Fitting a minibinder to D-aminoacyl-tRNA deacylase

A glutamine sits among the valines and leucine of a sheet on D-aminoacyl-tRNA deacylase from Staphylococcus aureus, a polar spot on an oily patch. The site around it includes a strand edge, parts of helices and several loops.

The target's sequence is: MKVVVQRVKEASVTNDTLNNQIKKGYCLLVGIGQNSTEQDADVIAKKIANARLFEDDNNKLNFNIQQMNGEILSVSQFTLYADVKKGNRPGFSNSKNPDQAVKIYEYFNDALRAYGLTVKTGEFGTHMNVSINNDGPVTIIYESQDGKIQ

The 91-residue minibinder starts as: GDYAAMFAAVRAVLKAYLEFLAEFYEAVRNGDEPGYVEERSKKIETKYTVDGKEETEIFNAKMRGRKNSGDDDDEDDEYIQSLRDSLEEDN

In silico complex, binder last:
Amino acid sequence: MKVVVQRVKEASVTNDTLNNQIKKGYCLLVGIGQNSTEQDADVIAKKIANARLFEDDNNKLNFNIQQMNGEILSVSQFTLYADVKKGNRPGFSNSKNPDQAVKIYEYFNDALRAYGLTVKTGEFGTHMNVSINNDGPVTIIYESQDGKIQ
Amino acid sequence: GDYAAMFAAVRAVLKAYLEFLAEFYEAVRNGDEPGYVEERSKKIETKYTVDGKEETEIFNAKMRGRKNSGDDDDEDDEYIQSLRDSLEEDN
């Protein structure tokens, strides 16, 4: 599981029917792999919630997103799943499938919310537009495999 | 079915996004003066096959950023290098 964290002055996700917007906070690009687990989501969510990526009065990165009243816009490049075509495919024997990957992504967003963070997401579609006003720039990449930060 | 091609497509989108992000941060750093605003757009399209059916994912990203005054170029270089190092790990 890999998450790209960008510090933003504002960000939005839009399509023809939806506009979800945050001000100051993080925009996340969330990558769920075939072997990603809820433990990977928990470990990365903890890192994001506690990360000190905002400057204090001495220009030192000392404040976390909660201290700044920041919000999260969570976007997964894997949010589009064409499950409408799968009406006659009962249960795969594989350990991970797209439905399980979507559940891990939703679990991850809920793990962030459990820290008291506001998390907004895109609506799934073929032409999702993400607009990002970077603050800094400041970018961190978190990766976890088997519940362990890499 | 076999979802390996789908997860490979997901990694390809992430790789393309990191490449775009690195190029964007270089452009912000290389701006002529403090207060310079860079704006770039990228359409990332990926196709994969699941159960004999072709699926298409489209991710449009628009980024803007302002060059800060009094910048430490060494810190910006470290961020850009970190992004590029992440691309190399996926190869």
């Amino acid at each position: 599981m890999k998450v790209v964290v960008q510090r933003v002055k504002e960000a939005s996700v839009t399509n023809d029917t939806l506009n979800n917007q945050i001000k100051k906070g993080y925009c996340l690009l969330v990558g769920i792999g075939q072997n990603s687990t809820e433990q990977d989501a928990d470990v990365i969510a903890k890192k994001i919630a506690n990360a000190r990526l905002f400057e204090d009065d001495n220009n030192k990165l000392n404040f976390n997103i909660q201290q700044m009243n920041g919000e999260i816009l969570s976007v997964s490049q894997f949010t589009l799943y064409a499950d409408v075509k799968k009406g006659n495919r009962p249960g795969f024997s594989n350990s991970k499938n797209p439905d399980q990957a979507v559940k891990i992504y939703e679990y991850f967003n809920d793990a962030l919310r459990a820290y008291g963070l506001t998390v907004k997401t895109g609506e799934f579609g073929t032409h999702m537009n993400v607009s990002i006003n970077n603050d800094g720039p400041v970018t961190i990449i978190y990766e976890s495999q088997d519940g362990k930060i890499q | 079915g076999d979802y390996a091609a789908m997860f490979a497509a997901v990694r390809a989108v992430l790789k393309a996004y990191l490449e775009f992000l690195a190029e964007f941060y270089e452009a912000v750093r290389n701006g002529d003066e403090p207060g310079y605003v860079e704006e770039r757009s990228k359409k990332i399209e990926t196709k994969y096959t699941v159960d004999g059916k072709e699926e298409t994912e489209i991710f449009n990203a628009k980024m803007r950023g302002r060059k800060n005054s009094g910048d430490d170029d060494d810190e910006d270089d470290e961020y850009i290098q970190s992004l590029r190092d992440s691309l190399e790990e996926d190869n």

Every structure and binding effect described here comes from computation rather than measurement. Each variant is built on and compared with the working design, the best one so far.

What does Y3→L/N60→D do? The binder's Y3, in helix 1, rests on target N97 and P98, while its N60, in strand 2, hydrogen-bonds to target N129. Affinity is expected to stay about level, so neither change is kept. L3 touches target Q34 and N97, and D60 bonds to target H127. Backbone pairing with target M128 and V130 survives, which may explain the tolerance.

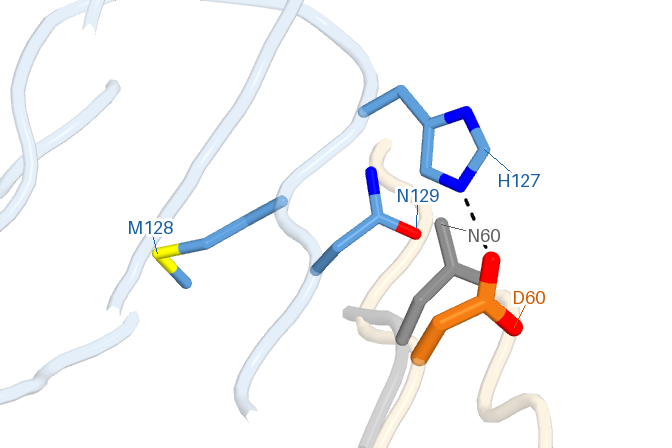
N60→D near target H127, M128 and N129, with the old side chain gray, the new one orange and target residues blue. Throughout, dashed lines are the polar contacts of just the one model drawn; the text follows the consensus of the predictions, so the two can differ.

How about Y3→I alone, at the same contact with target N97 and P98? Predicted affinity hardly moves, and tyrosine stays. Isoleucine reaches both partners, suggesting that they do not need a ring.

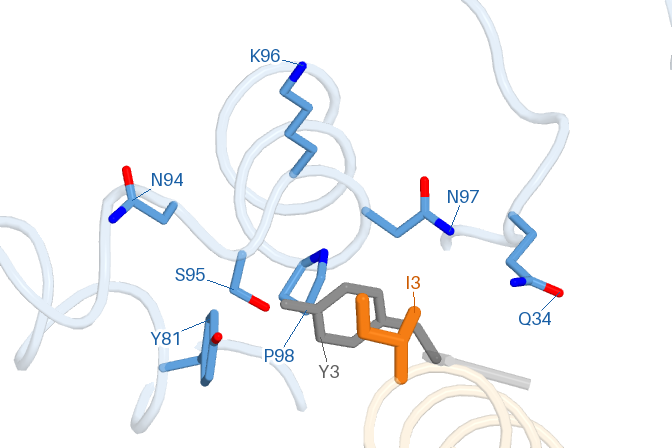
Y3→I with target residues including N97 and P98.

Can L21→N suit the helix 1 position that leans on Q6, the target's glutamine? It is expected to reduce affinity greatly and is dropped. No reliable binding arrangement emerges, so any reason is an inference: asparagine offers less oily surface and is a poorer helix former.

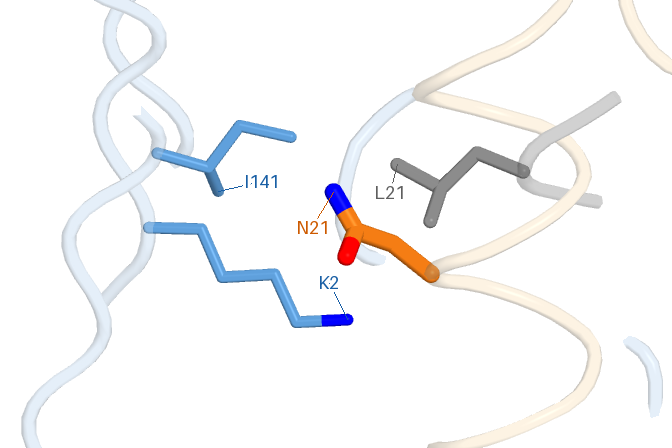
L21→N, with the old binder overlaid, near target K2 and I141.

What about Y17→I, one turn earlier? This tyrosine hydrogen-bonds to target Q6 and lies against Q6 and L29. A large loss of affinity is expected, so it stays. The variant cannot be placed with confidence, plausibly because isoleucine lacks both the ring's reach and its hydroxyl.

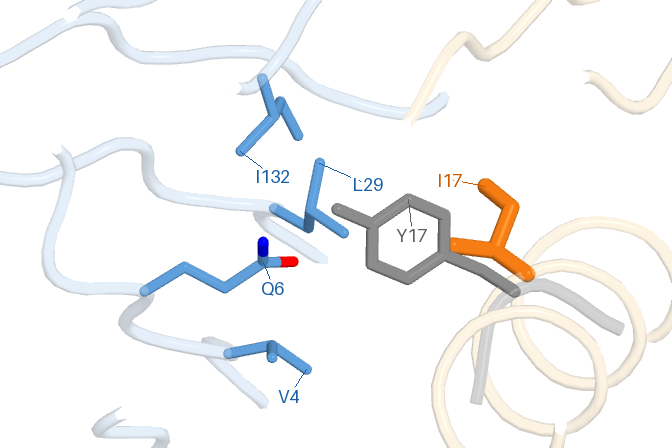
Y17→I among target V4, Q6, L29 and I132.

Does a charge matter where the binder meets target N97 and P98, as in Y3→D? Expected affinity is much the same, and the change is set aside. Aspartate touches target K96 and N97 and bonds to the N97 backbone, apparently an even trade.

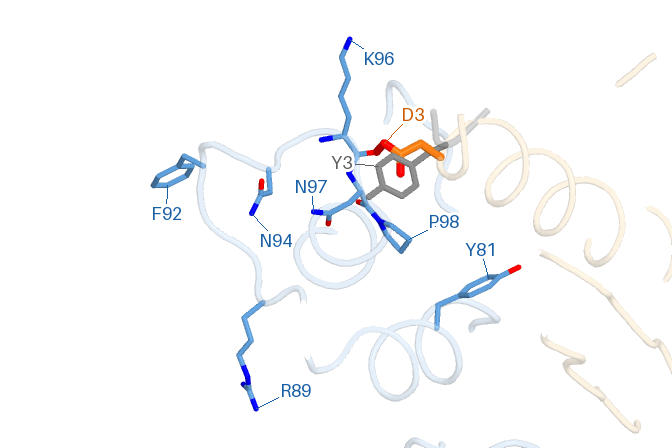
Y3→D with target residues including K96, N97 and P98.

What happens when L18→V shortens a helix 1 side chain touching target V4 and I141? The change is expected to leave affinity about where it is and is not adopted. Valine retains only I141, but binder Y17 now touches V4, perhaps compensating.

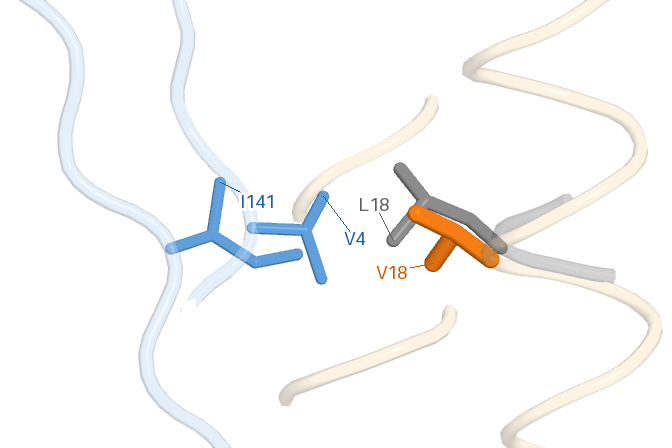
L18→V beside target V4 and I141.

How does D51→A/Y79→F fare? The binder's loop residue D51 grazes target R89, and its Y79, in helix 2, brushes target L61 and P137 through T139. The pair is expected to reduce affinity sharply and is discarded. No dependable complex is predicted. Such faint contacts do not explain the loss, and neither change can be blamed alone.

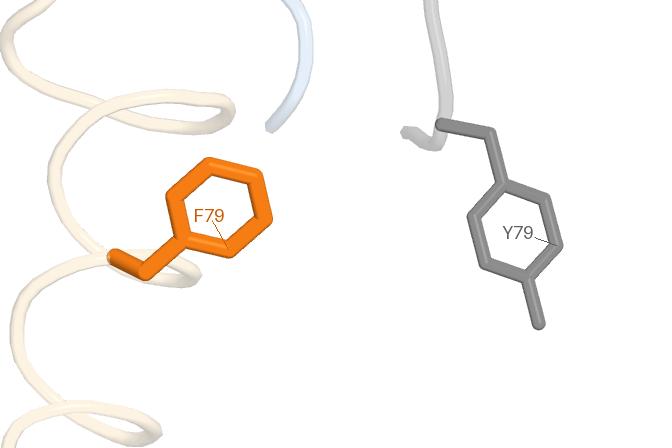
Y79→F, with the old binder overlaid and no target residue close enough to draw.

What does L83→F do where helix 2 meets target I141? It is expected to enhance affinity and joins the working design. Phenylalanine spans target T139 and I141, while binder Y25 gains hydrogen bonds to the backbone of target V138 and T139. The broader side chain probably seats the binder better along this strand, even though binder L21 leaves Q6.

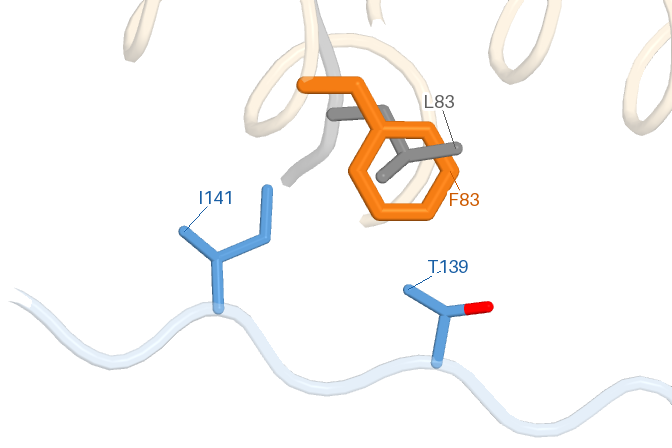
L83→F beside target T139 and I141.

And I58→T/R66→K? In strand 2, I58 lies against target H127 and pairs with the M128 backbone, while binder R66 skims target G136 and P137. Together the changes are expected to reduce affinity, so both are dropped. Those contacts persist, and T58 adds backbone pairing with target T126. Binder L21 and Y48 lose target T139 and Y81, respectively, but the cause remains unclear.

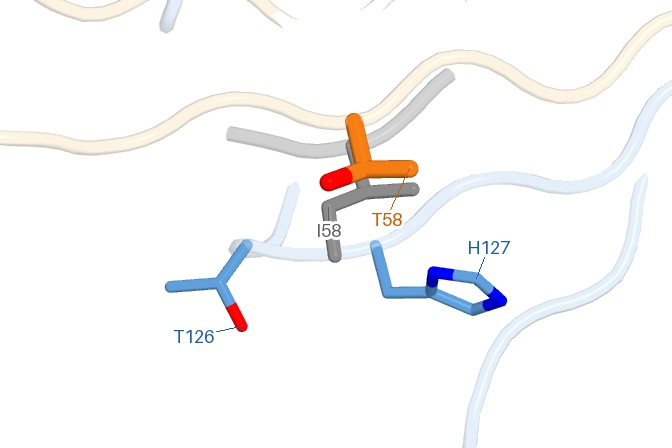
I58→T beside target T126 and H127.

What comes of F24→E, at a helix 1 ring only lightly touching target N134? Predicted affinity falls steeply, and phenylalanine stays. The variant finds no convincing placement. The ring may support the binder's own fold, a job that a charged side chain would do poorly.

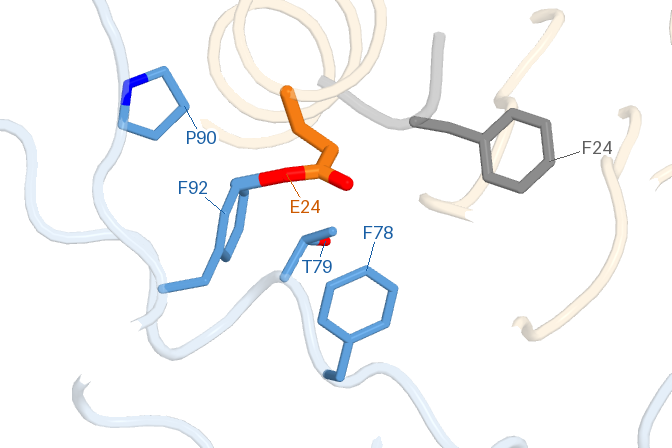
F24→E, with the old binder overlaid, near target F78, T79, P90 and F92.

How does F59→L play out, given that this strand 2 ring nestles against target V75, M128 and V130? It is expected to reduce affinity and is not kept. The binder sits differently, with leucine on target I132. The full ring seems necessary to hold this hydrophobic patch.

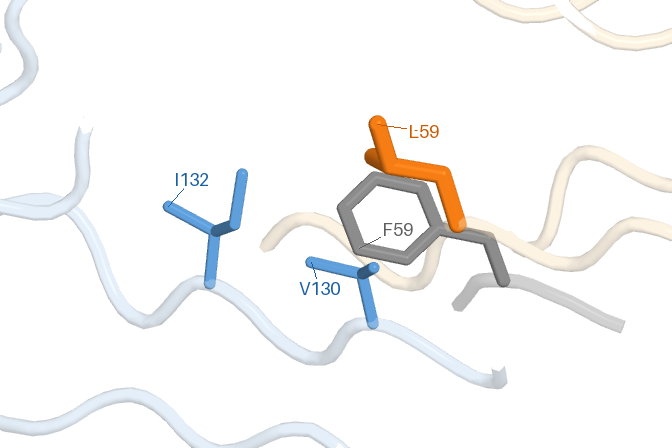
F59→L, with the old binder overlaid, near target V130 and I132.

What of Y3→W, now that the tyrosine bonds to target R89 as well as touching N97 and P98? Lower affinity is expected, so Y3 remains. Tryptophan contacts target L80, F92 and P98, and distant binder Y25 loses its bond to target V138. Since smaller replacements are tolerated, the extra bulk may nudge the whole helix.

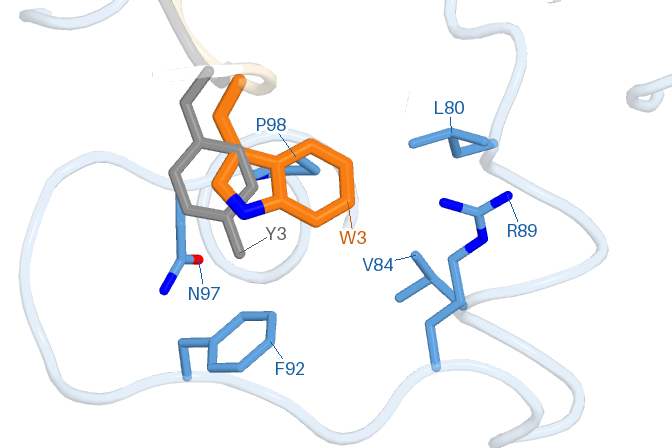
Y3→W with target residues including L80, F92 and P98.

What follows from M6→V/F7→N in helix 1? The methionine touches target P98, and the phenylalanine covers target G33, Q34 and A101. No real shift in affinity is expected, and the working design stands. V6 rests on target Y81 and N7 hydrogen-bonds to it, possibly offsetting the lost packing.

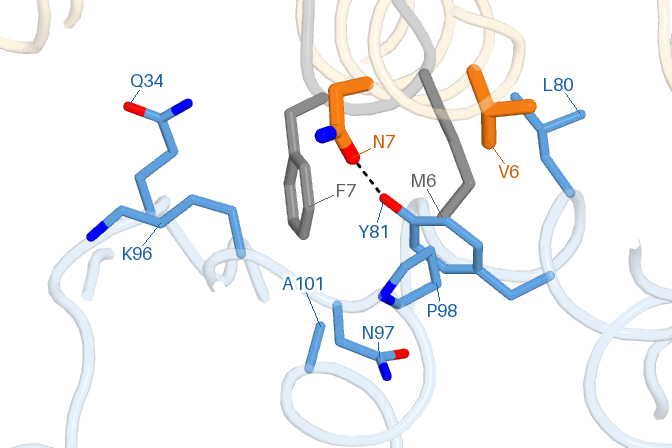
M6→V/F7→N with target residues including Q34, Y81, P98 and A101.

What if D51→R reverses the charge of the loop residue grazing target R89? This is expected to reduce affinity severely and is left behind. With no trustworthy structure, repulsion from R89 and a disturbed binder loop are both only possibilities.

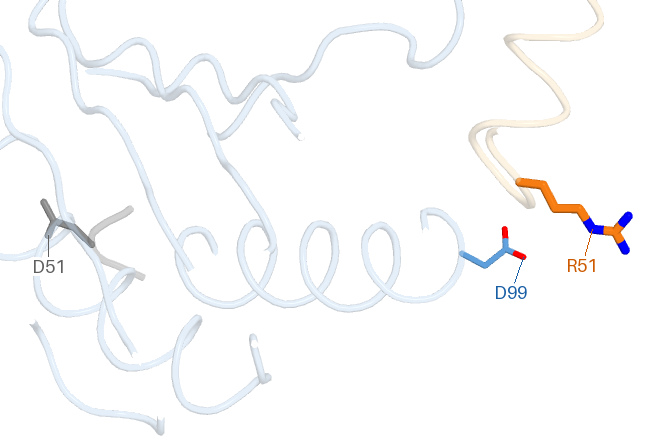
D51→R, with the old binder overlaid, near target D99.

How does V13→F/D51→N compare? V13, in helix 1, touches target Q77, while D51 has its glancing contact with target R89. The pair is expected to enhance affinity, and both changes are carried forward. F13 reaches target L29 as well as Q77, whereas N51 has no lasting target partner. Fuller packing by the ring is a plausible cause, though neither change is tested alone. Asparagine resembles aspartate and may preserve a loop shape that alanine and arginine do not.

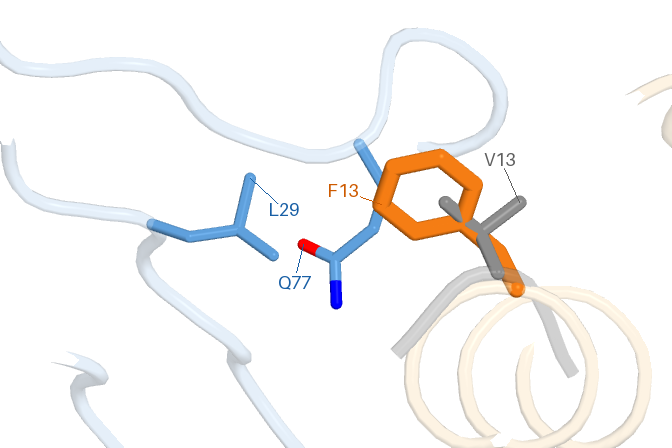
V13→F beside target L29 and Q77.

Does E57→M suit the strand 2 position resting on target T79? Affinity is expected to drop, so glutamate is retained. Methionine moves to target Q77 and L80, while binder L21 and Y79 both lose hold of target T139. The new local packing may come at the cost of fit elsewhere.

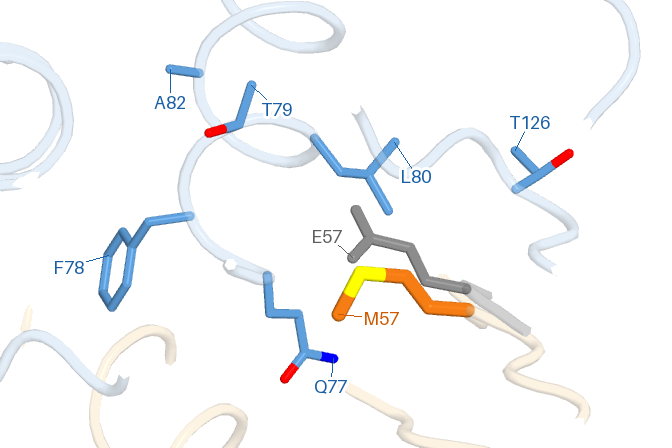
E57→M with target residues including Q77, T79 and L80.

What does S86→A do in helix 2, where the serine's backbone bonds to target K2? It is expected to enhance affinity slightly and is kept. The same bond remains, so the contacts offer no explanation, though alanine's preference for helices may help.

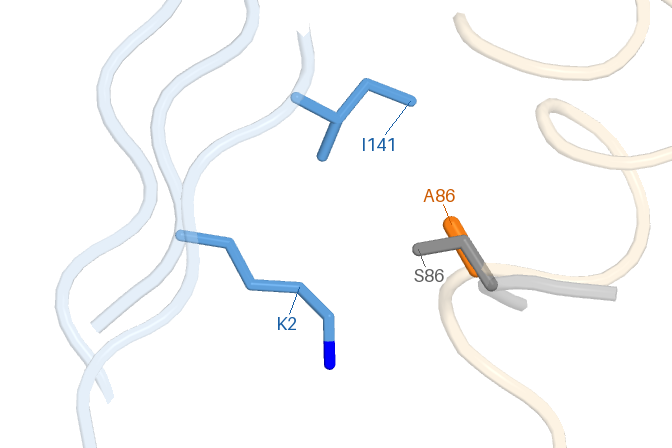
S86→A beside target K2 and I141.

The best design overall carries V13→F/D51→N/L83→F/S86→A. It is expected to bind far better than the start, although its modelled interface is only moderately certain.

Its sequence is: GDYAAMFAAVRAFLKAYLEFLAEFYEAVRNGDEPGYVEERSKKIETKYTVNGKEETEIFNAKMRGRKNSGDDDDEDDEYIQSFRDALEEDN

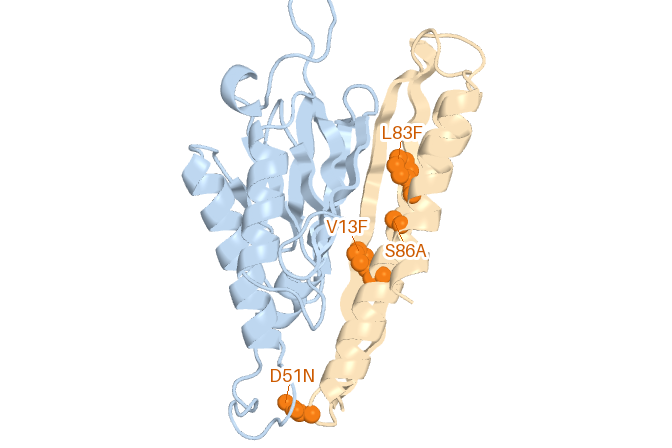
The final complex, with the target pale blue, the binder pale orange and side chains that differ from the start as orange spheres.

For this target, the predictions favor a binder strand whose positions 58, 60, 62 and 64 pair with the target backbone from T126 to N134, backed by aromatic side chains on the sheet. These are F59 on target V75 and V130, Y17 bonding to target Q6, F83 across target T139 and I141, and probably F13 on target L29 and Q77. They also favor keeping hydrophobic L21 and F24, Y25 for its hydrogen bonds, glutamate at 57 and a small polar residue at 51, with a slight preference for alanine at 86.

Binder positions 3, 6, 7, 18 and 60 appear more forgiving of side-chain changes. The predictions argue against tryptophan at 3, arginine at 51, methionine at 57, polar replacements at 21 or 24, and smaller aliphatic side chains at 17 or 59.